# Reading mutations at a nanobody interface on a chorismate pyruvate-lyase

The target is a probable chorismate pyruvate-lyase from Piscirickettsiaceae, a bacterial enzyme of the type that splits chorismate into 4-hydroxybenzoate and pyruvate. The sequence may be one domain of it.

Target: MPDLTVQSLRQTLAQASWQPERLIQRVAPPDSLRPWLIDRGSLTQNLRRLCPNLSVAVMDEGEQRPTRQEARALQRAPMRRCWVRTVRLHCHGQTWVYARTVIPDLGPGNPWYSLKQLGNQPLGEVLFNTPNLIRSDFQLARVHSNAFARQSLFSNAGTPLLLTEVLTDTLAARL

The site is mostly helical: Asp31, Ser32, Arg34, Pro35, Trp36, Ile38, Asn46, Arg49, Leu50 and Arg174, with Asp39, Arg40, Gly41 and Leu175 in loops. It mixes greasy surface with charges of both signs.

The binder is a nanobody, numbered sequentially along the chain shown.

Starting binder: EVQLVESGGGVVQPGGSLRLSCVASRIINDYDTVAWYRQTPGNQRDWLATIFPFNRTYYADSVKGRFTVSRDNAKNTVYLQMNSLRPEDTALYYCRDQFREYWGQGTLVTVSS

Modelled complex:
């Protein structure tokens, strides 16, 4: 697949046909990719074993409108702005993952507030070190002929964070 | 160079059990991902099971409940415990370190009466 921009990634995810995890057969990923779409561990940590030089490039971050699908997943009004962070994970100059994080009401009282200072640090290292972390079941989608997205809601003290990860066809071909 | 070597295959009756071993020439630990596949003649390899870091495991529907993947880091080994074997489980079995793009020789399992 060609590299996505922030806007084309947003549009791709907004147009995707999202399925609950239990209906993964409707998404029809390659069998060997299936565990990677539903594993509840850190995707970034798992990928670093495949590519020790895996790097994070921040494509964009700031206050932005979520897609309607994202707002629905967060149970929020669609035009309310959220903190949105978009990154890509590279191995040897090839994009393996696009990640989009959406956090409503990200201010000083929000338990996710420290994520504003994340810089190029992978979200997974901070996220999976959070005590009392709750992760929802995944929503899954095919986003290109051989590329798939997973989406889940994290909760810290009842406060949501929505993470969407696109596993590119480049990554899928290695699995 | 790092090699994965499969062993433990053999002939077993339907309903029987076997334990396959996947031994690496380098240290395998809780941070490694290893997957098991099988292949019958004339067909592509089928994915069976994956073990992620910290022993998170996933199985193909055809083997779930009958096969169990595990690791023993002290022995540099990943196991595939196969129970309630059926004739359709007859195949050449492979393990794969997800860091490498090549396949080993495999170990043959034959399930017949």
């Amino acid at each position: 697949m060609p590299d996505l921009t922030v806007q084309s990634l947003r549009q791709t995810l907004a147009q995707a046909s999202w399925q609950p995890e239990r209906l993964i057969q409707r998404v029809a990923p390659p069998d060997s990719l299936r565990p990677w779409l539903i594993d509840r561990g850190s995707l970034t940590q798992n990928l670093r074993r495949l590519c020790p030089n895996l790097s994070v490039a921040v494509m964009d971050e700031g206050e932005q409108r979520p897609t309607r699908q994202e707002a629905r997943a967060l149970q929020r009004a669609p035009m309310r702005r959220c903190w949105v962070r978009t990154v890509r994970l590279h191995c040897h100059g090839q994009t393996w993952v696009y990640a989009r994080t959406v956090i409503p009401d990200l201010g000083p009282g929000n338990p996710w507030y420290s994520l504003k200072q994340l810089g190029n640090q992978p979200l997974g290292e901070v996220l999976f070190n959070t005590p009392n972390l709750i992760r929802s079941d995944f929503q899954l989608a095919r986003v290109h002929s051989n590329a798939f997205a997973r989406q889940s809601l994290f909760s810290n003290a009842g406060t949501p964070l929505l993470l969407t990860e696109v596993l590119t066809d480049t990554l899928a071909a290695r699995l | 160079e790092v090699q994965l070597v499969e062993s433990g295959g053999g002939v077993v009756q339907p309903g029987g059990s076997l334990r396959l071993s996947c031994v690496a020439s380098r240290i395998i630990n809780d941070y490694d991902t290893v997957a098991w596949y099988r292949q019958t003649p004339g067909n592509q390899r089928d994915w069976l099971a994956t073990i992620f870091p910290f022993n998170r495991t996933y199985y193909a529907d055809s083997v779930k409940g009958r096969f169990t993947v595990s690791r023993d880091n002290a022995k540099n080994t990943v196991y595939l415990q196969m129970n309630s074997l059926r004739p359709e489980d007859t195949a050449l079995y492979y393990c794969r370190d997800q860091f490498r793009e090549y396949w080993g020789q495999g170990t043959l399992v034959t399930v017949s009466s």

In the starting model, CDR1 residues Tyr31 and Asp32 meet target Arg49. CDR2 supplies Phe52 against target Pro35, Trp36, Asp39 and Asn46, plus Arg56 and Tyr58 at target Asp39. In CDR3, Phe99 touches target Leu50 and Glu101 pairs with target Arg174. Every structure and every binding outcome here is computed; nothing was measured.

Each candidate is compared with the parent, meaning the best design so far.

## 1. D32Q and R96I

Introduced together into the parent, D32Q (CDR1) and R96I (CDR3) produce a large predicted loss in binding, so the parent stays. Binder Asp32 forms a salt bridge with target Arg49, while binder Arg96 only grazes target Arg174 and Leu175. The model can't place the double mutant with any confidence. Neutral Gln can't keep a salt bridge, which may contribute, but the pair doesn't show which mutation matters more.

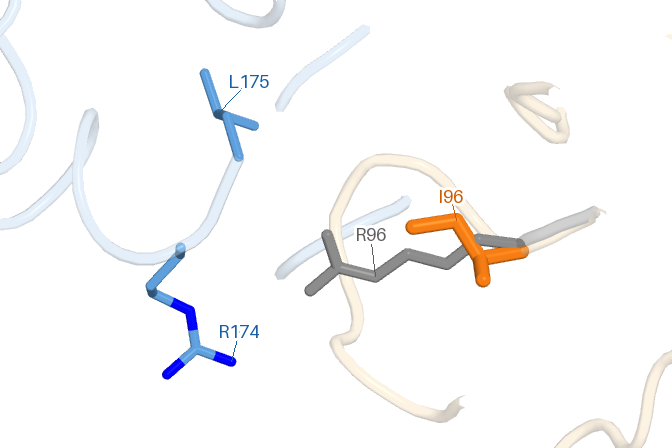
Binder R96I near target Arg174 and Leu175, with the old side chain gray, the new one orange and the target blue. Throughout, dashed lines are the polar contacts of just the one model drawn; the discussion ignores those that don't recur across predictions.

## 2. Q98H

For the binder in complex with the target, the CDR3 mutation Q98H is predicted to be affinity-enhancing, and it becomes part of the parent. Gln98 has only marginal contact with target Leu50, Arg174 and Leu175. His98 sits firmly against Leu50 and Leu175, and hydrogen-bonds with Arg174 through both its own backbone and its side chain, the latter reaching the target's backbone. Nearby binder Phe99 also gains contact with target Pro52. An aromatic ring probably suits this greasy patch better than Gln's polar amide.

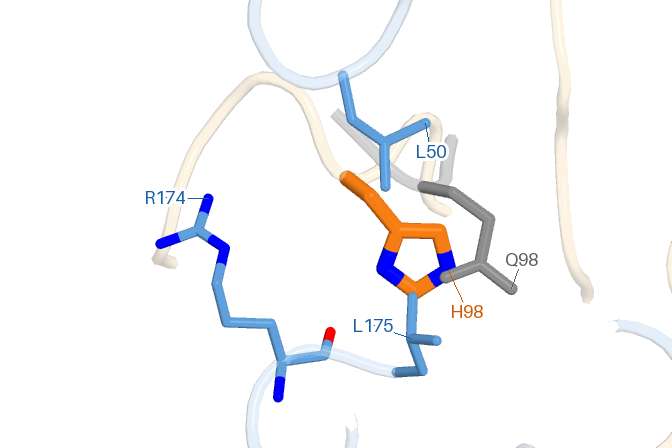
Binder Q98H near target Leu50, Arg174 and Leu175.

## 3. F52G and D97F

Predicted binding change for F52G (CDR2) with D97F (CDR3): a large decrease. Neither is kept. Binder Phe52 packs against target Pro35, Trp36, Asp39 and Asn46, whereas binder Asp97 just brushes target Leu50. With both changed, no trustworthy pose emerges. Gly has no side chain to fill Phe52's place, a likely part of the problem, though D97F can't be judged separately here.

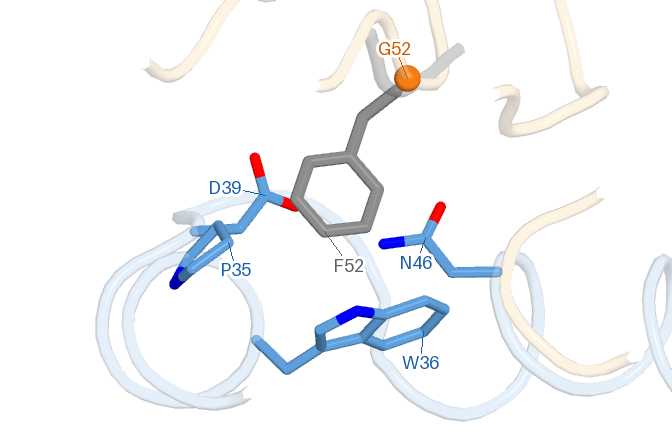
Binder F52G, laid onto the earlier pose, near target Pro35, Trp36, Asp39 and Asn46.

## 4. R56M and Y58N

Taken together, the CDR2 mutations R56M and Y58N appear to disfavor binding strongly in the predictions, and the parent is unchanged. Binder Arg56 makes a salt bridge with target Asp39; binder Tyr58 hydrogen-bonds to the same Asp39 and packs on target Pro35 and Ile38. The model loses confidence in the complex. Met has no charge to offer Asp39, and Asn is much smaller than Tyr, so either change could plausibly hurt.

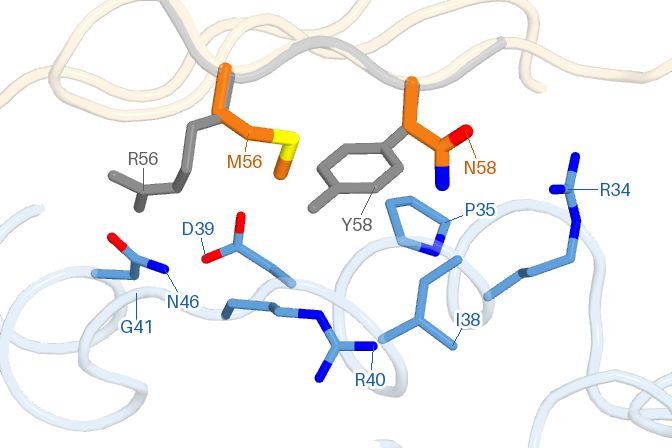
Binder R56M and Y58N, laid onto the earlier pose, around target Asp39 and its neighbors, including Pro35 and Ile38.

## 5. H98Y

H98Y, a second change at this CDR3 position, makes the binder bind the target better, as modelled, and it joins the parent. Tyr98 keeps the packing on target Leu50 and Leu175 and adds target Trp36, although His98's hydrogen bonds with Arg174 disappear. Elsewhere, binder Arg96 now hydrogen-bonds to the backbone of target Leu175, while binder Phe52 loses Asn46. The larger aromatic ring likely pays for the lost polar contacts.

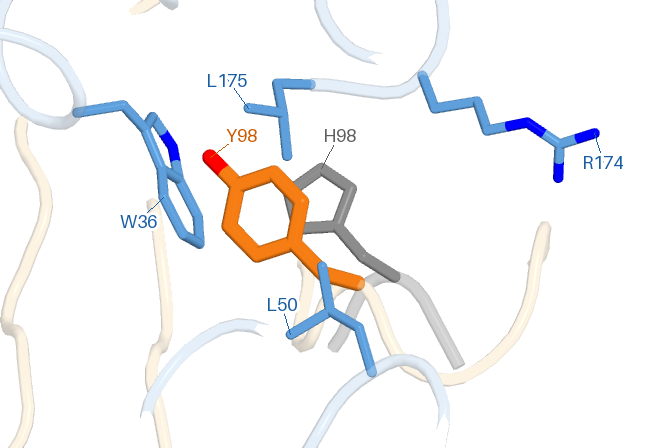
Binder H98Y near target Trp36, Leu50, Arg174 and Leu175.

## 6. F52Y

F52Y in CDR2 is expected to weaken binding severely, so Phe52 remains. In the parent, Phe52 packs on target Pro35, Trp36 and Asp39. The Tyr version has no reliable modelled pose. Tyr is simply Phe plus a hydroxyl, which suggests that this spot tolerates little added size or polarity.

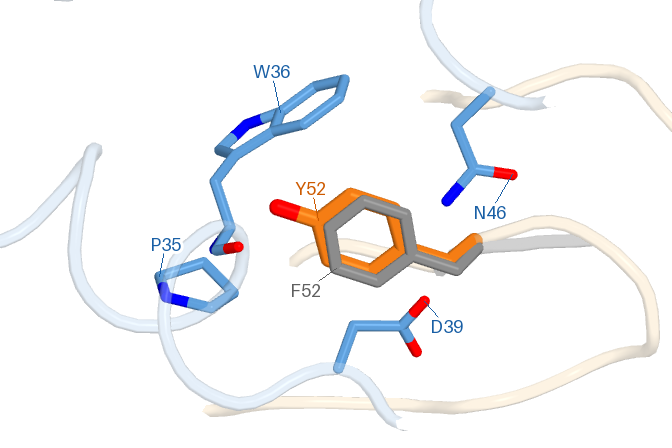
Binder F52Y, laid onto the earlier pose, near target Pro35, Trp36, Asp39 and Asn46.

## 7. T33I and F52N

Introduced into the parent, T33I (CDR1) with F52N (CDR2) produces a large predicted loss in binding and is dropped. Binder Thr33 packs on target Trp36, close to where binder Phe52 also makes contact. The double mutant gives no dependable complex. Replacing a greasy ring with small, polar Asn is a plausible cause, but this pair leaves T33I's own effect open.

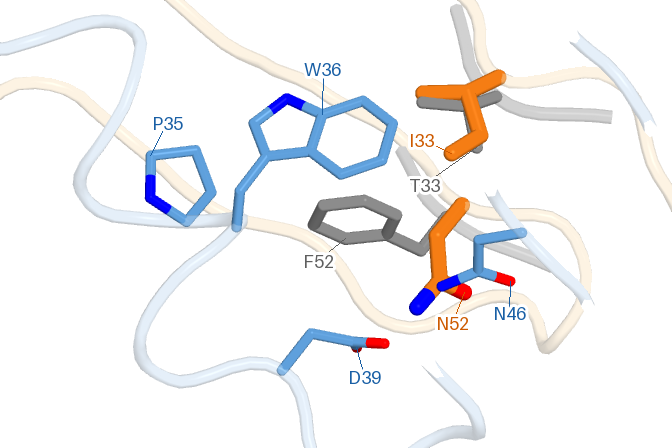
Binder T33I and F52N, laid onto the earlier pose, near target Pro35, Trp36, Asp39 and Asn46.

## 8. F52W

For the complex, F52W in CDR2 is predicted to be strongly affinity-reducing, and the parent stands. Trp keeps the aromatic character that Phe52 offers target Pro35, Trp36 and Asp39, yet the pose is no longer credible. Trp is bulkier than Phe, so a lack of room is a reasonable guess.

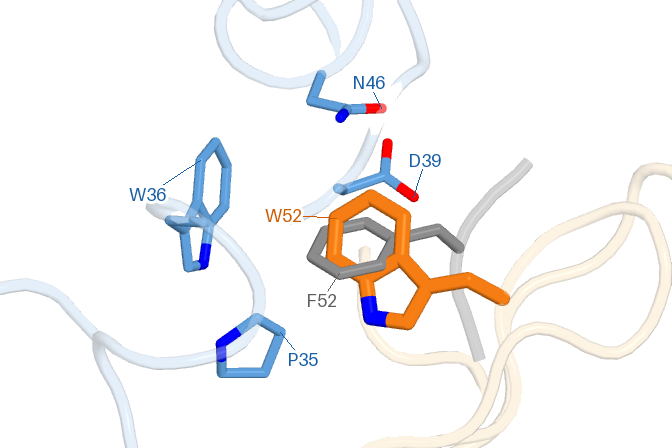
Binder F52W near target Pro35, Trp36, Asp39 and Asn46.

## 9. R96F

Predicted binding change for R96F in CDR3: a decrease, plain but not drastic. The mutation is not carried forward. Binder Arg96's side chain hydrogen-bonds to the backbone of target Arg174 and Leu175. Phe96 finds no lasting contact with the target. Phe's side chain can't form those hydrogen bonds, which probably explains the loss.

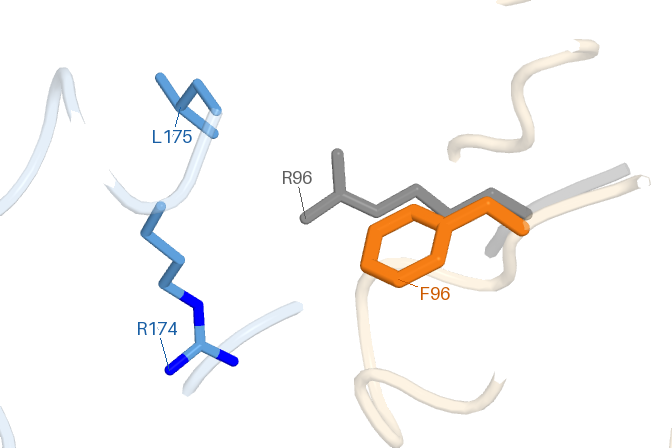
Binder R96F near target Arg174 and Leu175.

## 10. R56Y

Taken on its own, R56Y in CDR2 appears to disfavor binding by a wide margin in the predictions, and Arg56 stays. Arg56 packs on target Asp39 and forms a salt bridge with it; Tyr56 makes only glancing contact there. Tyr is neutral, so it can't replace the charge pairing, the likeliest reason for the drop.

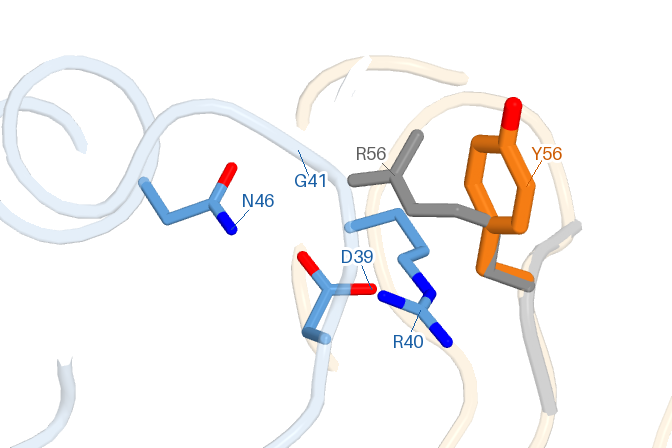
Binder R56Y near target Asp39, Arg40, Gly41 and Asn46.

## 11. P53I and F99R

P53I (CDR2) with F99R (CDR3) makes the binder bind the target much worse, according to the model, and the parent is kept. Binder Pro53 packs on target Asn46, and binder Phe99 on target Pro52. Neither contact can be placed reliably in the double mutant. Arg99 would bring a positive charge near target Arg49 and Arg174, a possible source of repulsion, but the two mutations' effects aren't separated.

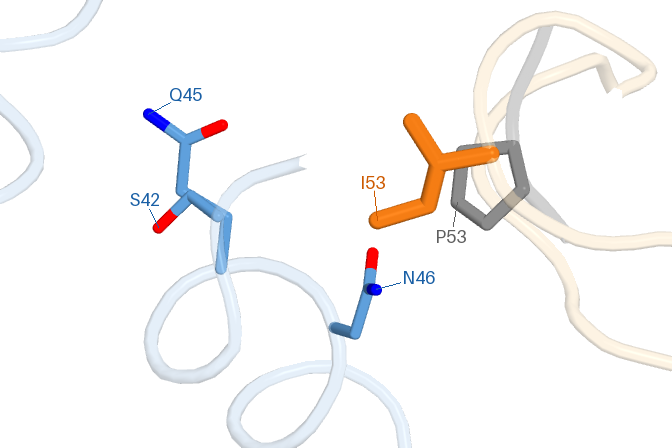
Binder P53I, laid onto the earlier pose, near target Ser42, Gln45 and Asn46.

## 12. R96I

R96I, now tested alone, is expected to weaken binding greatly, so Arg96 remains. Its hydrogen bonds to the backbone of target Arg174 and Leu175 vanish, and Ile96 settles into no stable contact. The whole pose shifts, and binder Tyr37 loses its packing on target Ser32. Ile's side chain can't hydrogen-bond, which fits the loss.

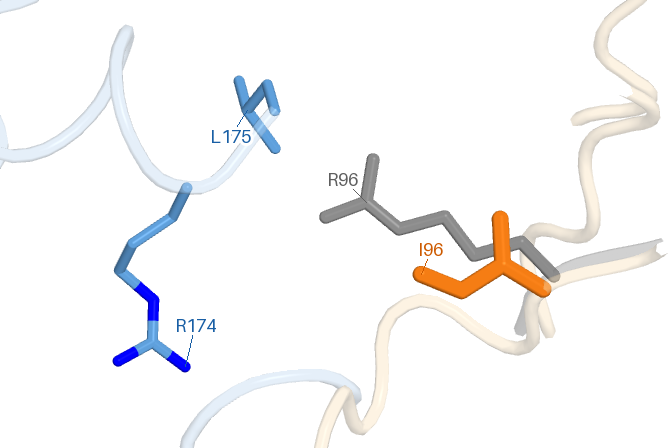
Binder R96I near target Arg174 and Leu175.

## 13. Y31E

Introduced into the parent, Y31E in CDR1 produces essentially no net change in predicted binding, and it isn't adopted. Binder Tyr31 packs on target Arg49 and hydrogen-bonds to it through its backbone. Glu31 keeps the packing but not the hydrogen bond. Attraction between Glu's negative charge and Arg49's positive one may make up the difference.

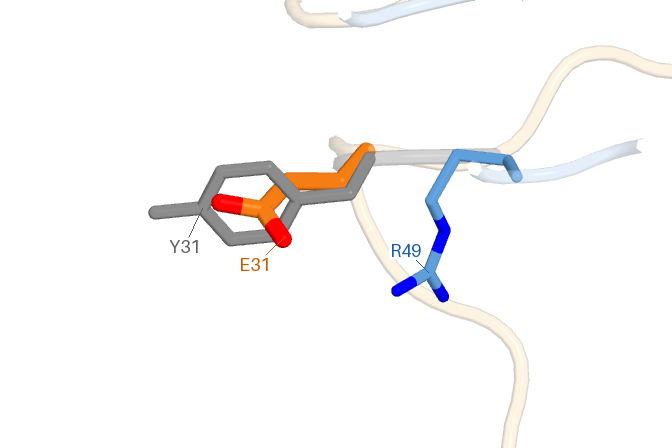
Binder Y31E near target Arg49.

## 14. F52L

For the binder in complex with the target, F52L in CDR2 is predicted to be heavily affinity-reducing, leaving the parent as it was. Leu is greasy like Phe, but the model finds no convincing pose in which it replaces Phe52's packing on target Pro35, Trp36 and Asp39. The missing aromatic ring is the probable difference.

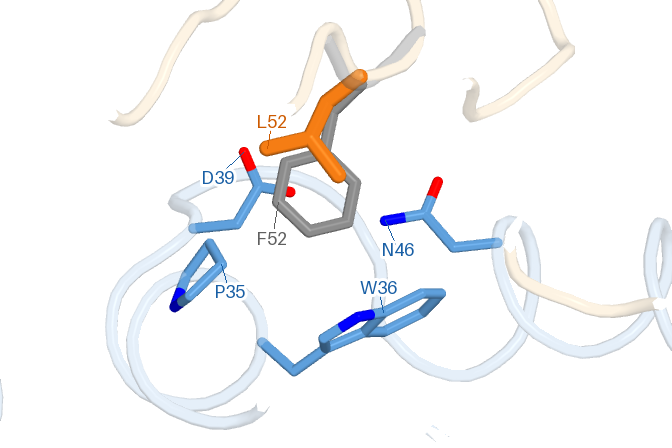
Binder F52L, laid onto the earlier pose, near target Pro35, Trp36, Asp39 and Asn46.

## 15. T33I and F99I

Predicted binding change for T33I (CDR1) with F99I (CDR3): an increase. Both enter the parent. Ile33 keeps Thr33's contact with target Trp36 and adds Asn46, which binder Phe52 also regains. Ile99 gives up Phe99's packing on target Pro52 for light touches on Arg49, Leu50 and Arg174. There are costs: binder Thr50 loses Pro35, and Arg56 loses packing on Asp39 but keeps its salt bridge. Ile33's extra greasy surface may help, though the gain belongs to the pair.

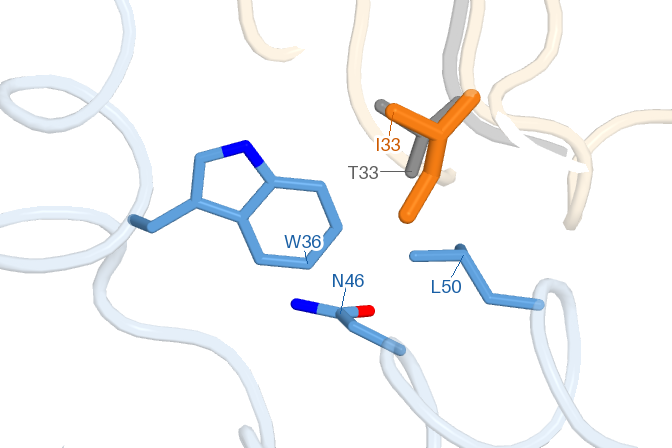
Binder T33I near target Trp36, Asn46 and Leu50.

## 16. I99L

Taken on its own, I99L in CDR3 appears to be binding-neutral in the predictions, and Ile99 stays. Leu99 packs more firmly on target Leu50 and Pro52, and binder Ile33 also gains Leu50. Against that, binder Arg96 loses its hydrogen bond to the backbone of Leu175, and binder Tyr98 loses Trp36. These changes plausibly cancel out.

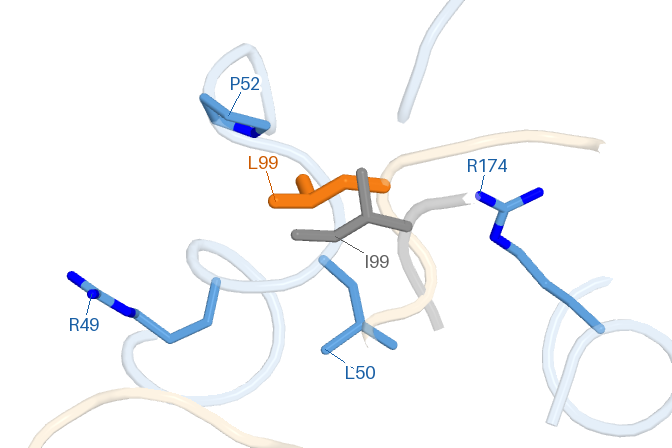
Binder I99L near target Arg49, Leu50, Pro52 and Arg174.

## 17. F52I

F52I in CDR2 makes the binder bind the target far worse, as predicted, and is rejected. Of Phe52's contacts with target Pro35, Trp36, Asp39 and Asn46, Ile52 keeps only Asp39. In CDR1, Tyr31's backbone hydrogen bond and Asp32's salt bridge, both to target Arg49, are lost too. Without an aromatic ring, Ile probably can't cover the same surface.

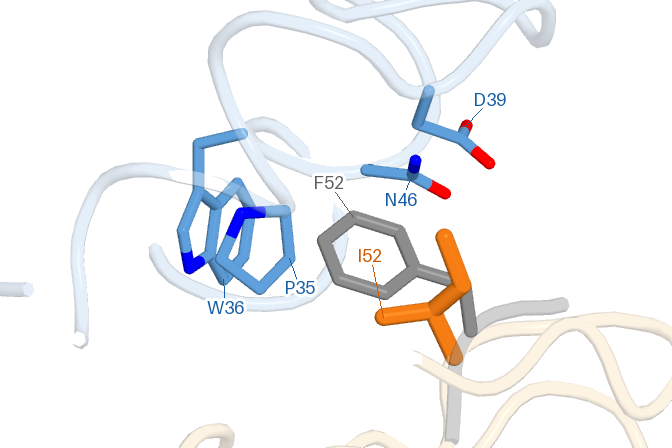
Binder F52I near target Pro35, Trp36, Asp39 and Asn46.

## The best design and what this target wants

The best design carries T33I, Q98Y (reached through His) and F99I, and is predicted to bind far better than the start.

Final binder: EVQLVESGGGVVQPGGSLRLSCVASRIINDYDIVAWYRQTPGNQRDWLATIFPFNRTYYADSVKGRFTVSRDNAKNTVYLQMNSLRPEDTALYYCRDYIREYWGQGTLVTVSS

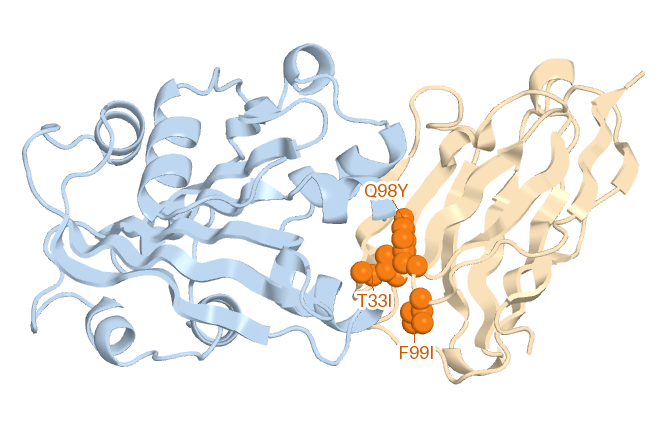
The whole final complex, with the target pale blue, the binder pale orange and the side chains that differ from the start as orange spheres.

The predictions favor keeping Phe at binder position 52, facing target Pro35 and Trp36. Tyr, Trp, Leu and Ile each fail there alone, and Gly and Asn fail in pairs, so avoid changing its size, polarity or aromaticity.

Position 98 favors an aromatic side chain against target Leu50 and Leu175, with Tyr ahead of His and His ahead of Gln. Position 96 wants Arg, which can hydrogen-bond to the target's backbone at Arg174 and Leu175; greasy Phe and Ile both lose out.

At position 56, keep a positive charge for target Asp39. Tyr58 meets the same Asp39 and looks worth keeping, but it was changed only alongside Arg56. Asp32, opposite target Arg49, is likewise untested alone.

Position 31 is more forgiving: Tyr and Glu come out level. Position 99 accepts Ile or Leu about equally, while Arg failed only in a pair. Ile at 33 looks favorable against target Trp36, but its gain arrived together with F99I, so that credit stays shared.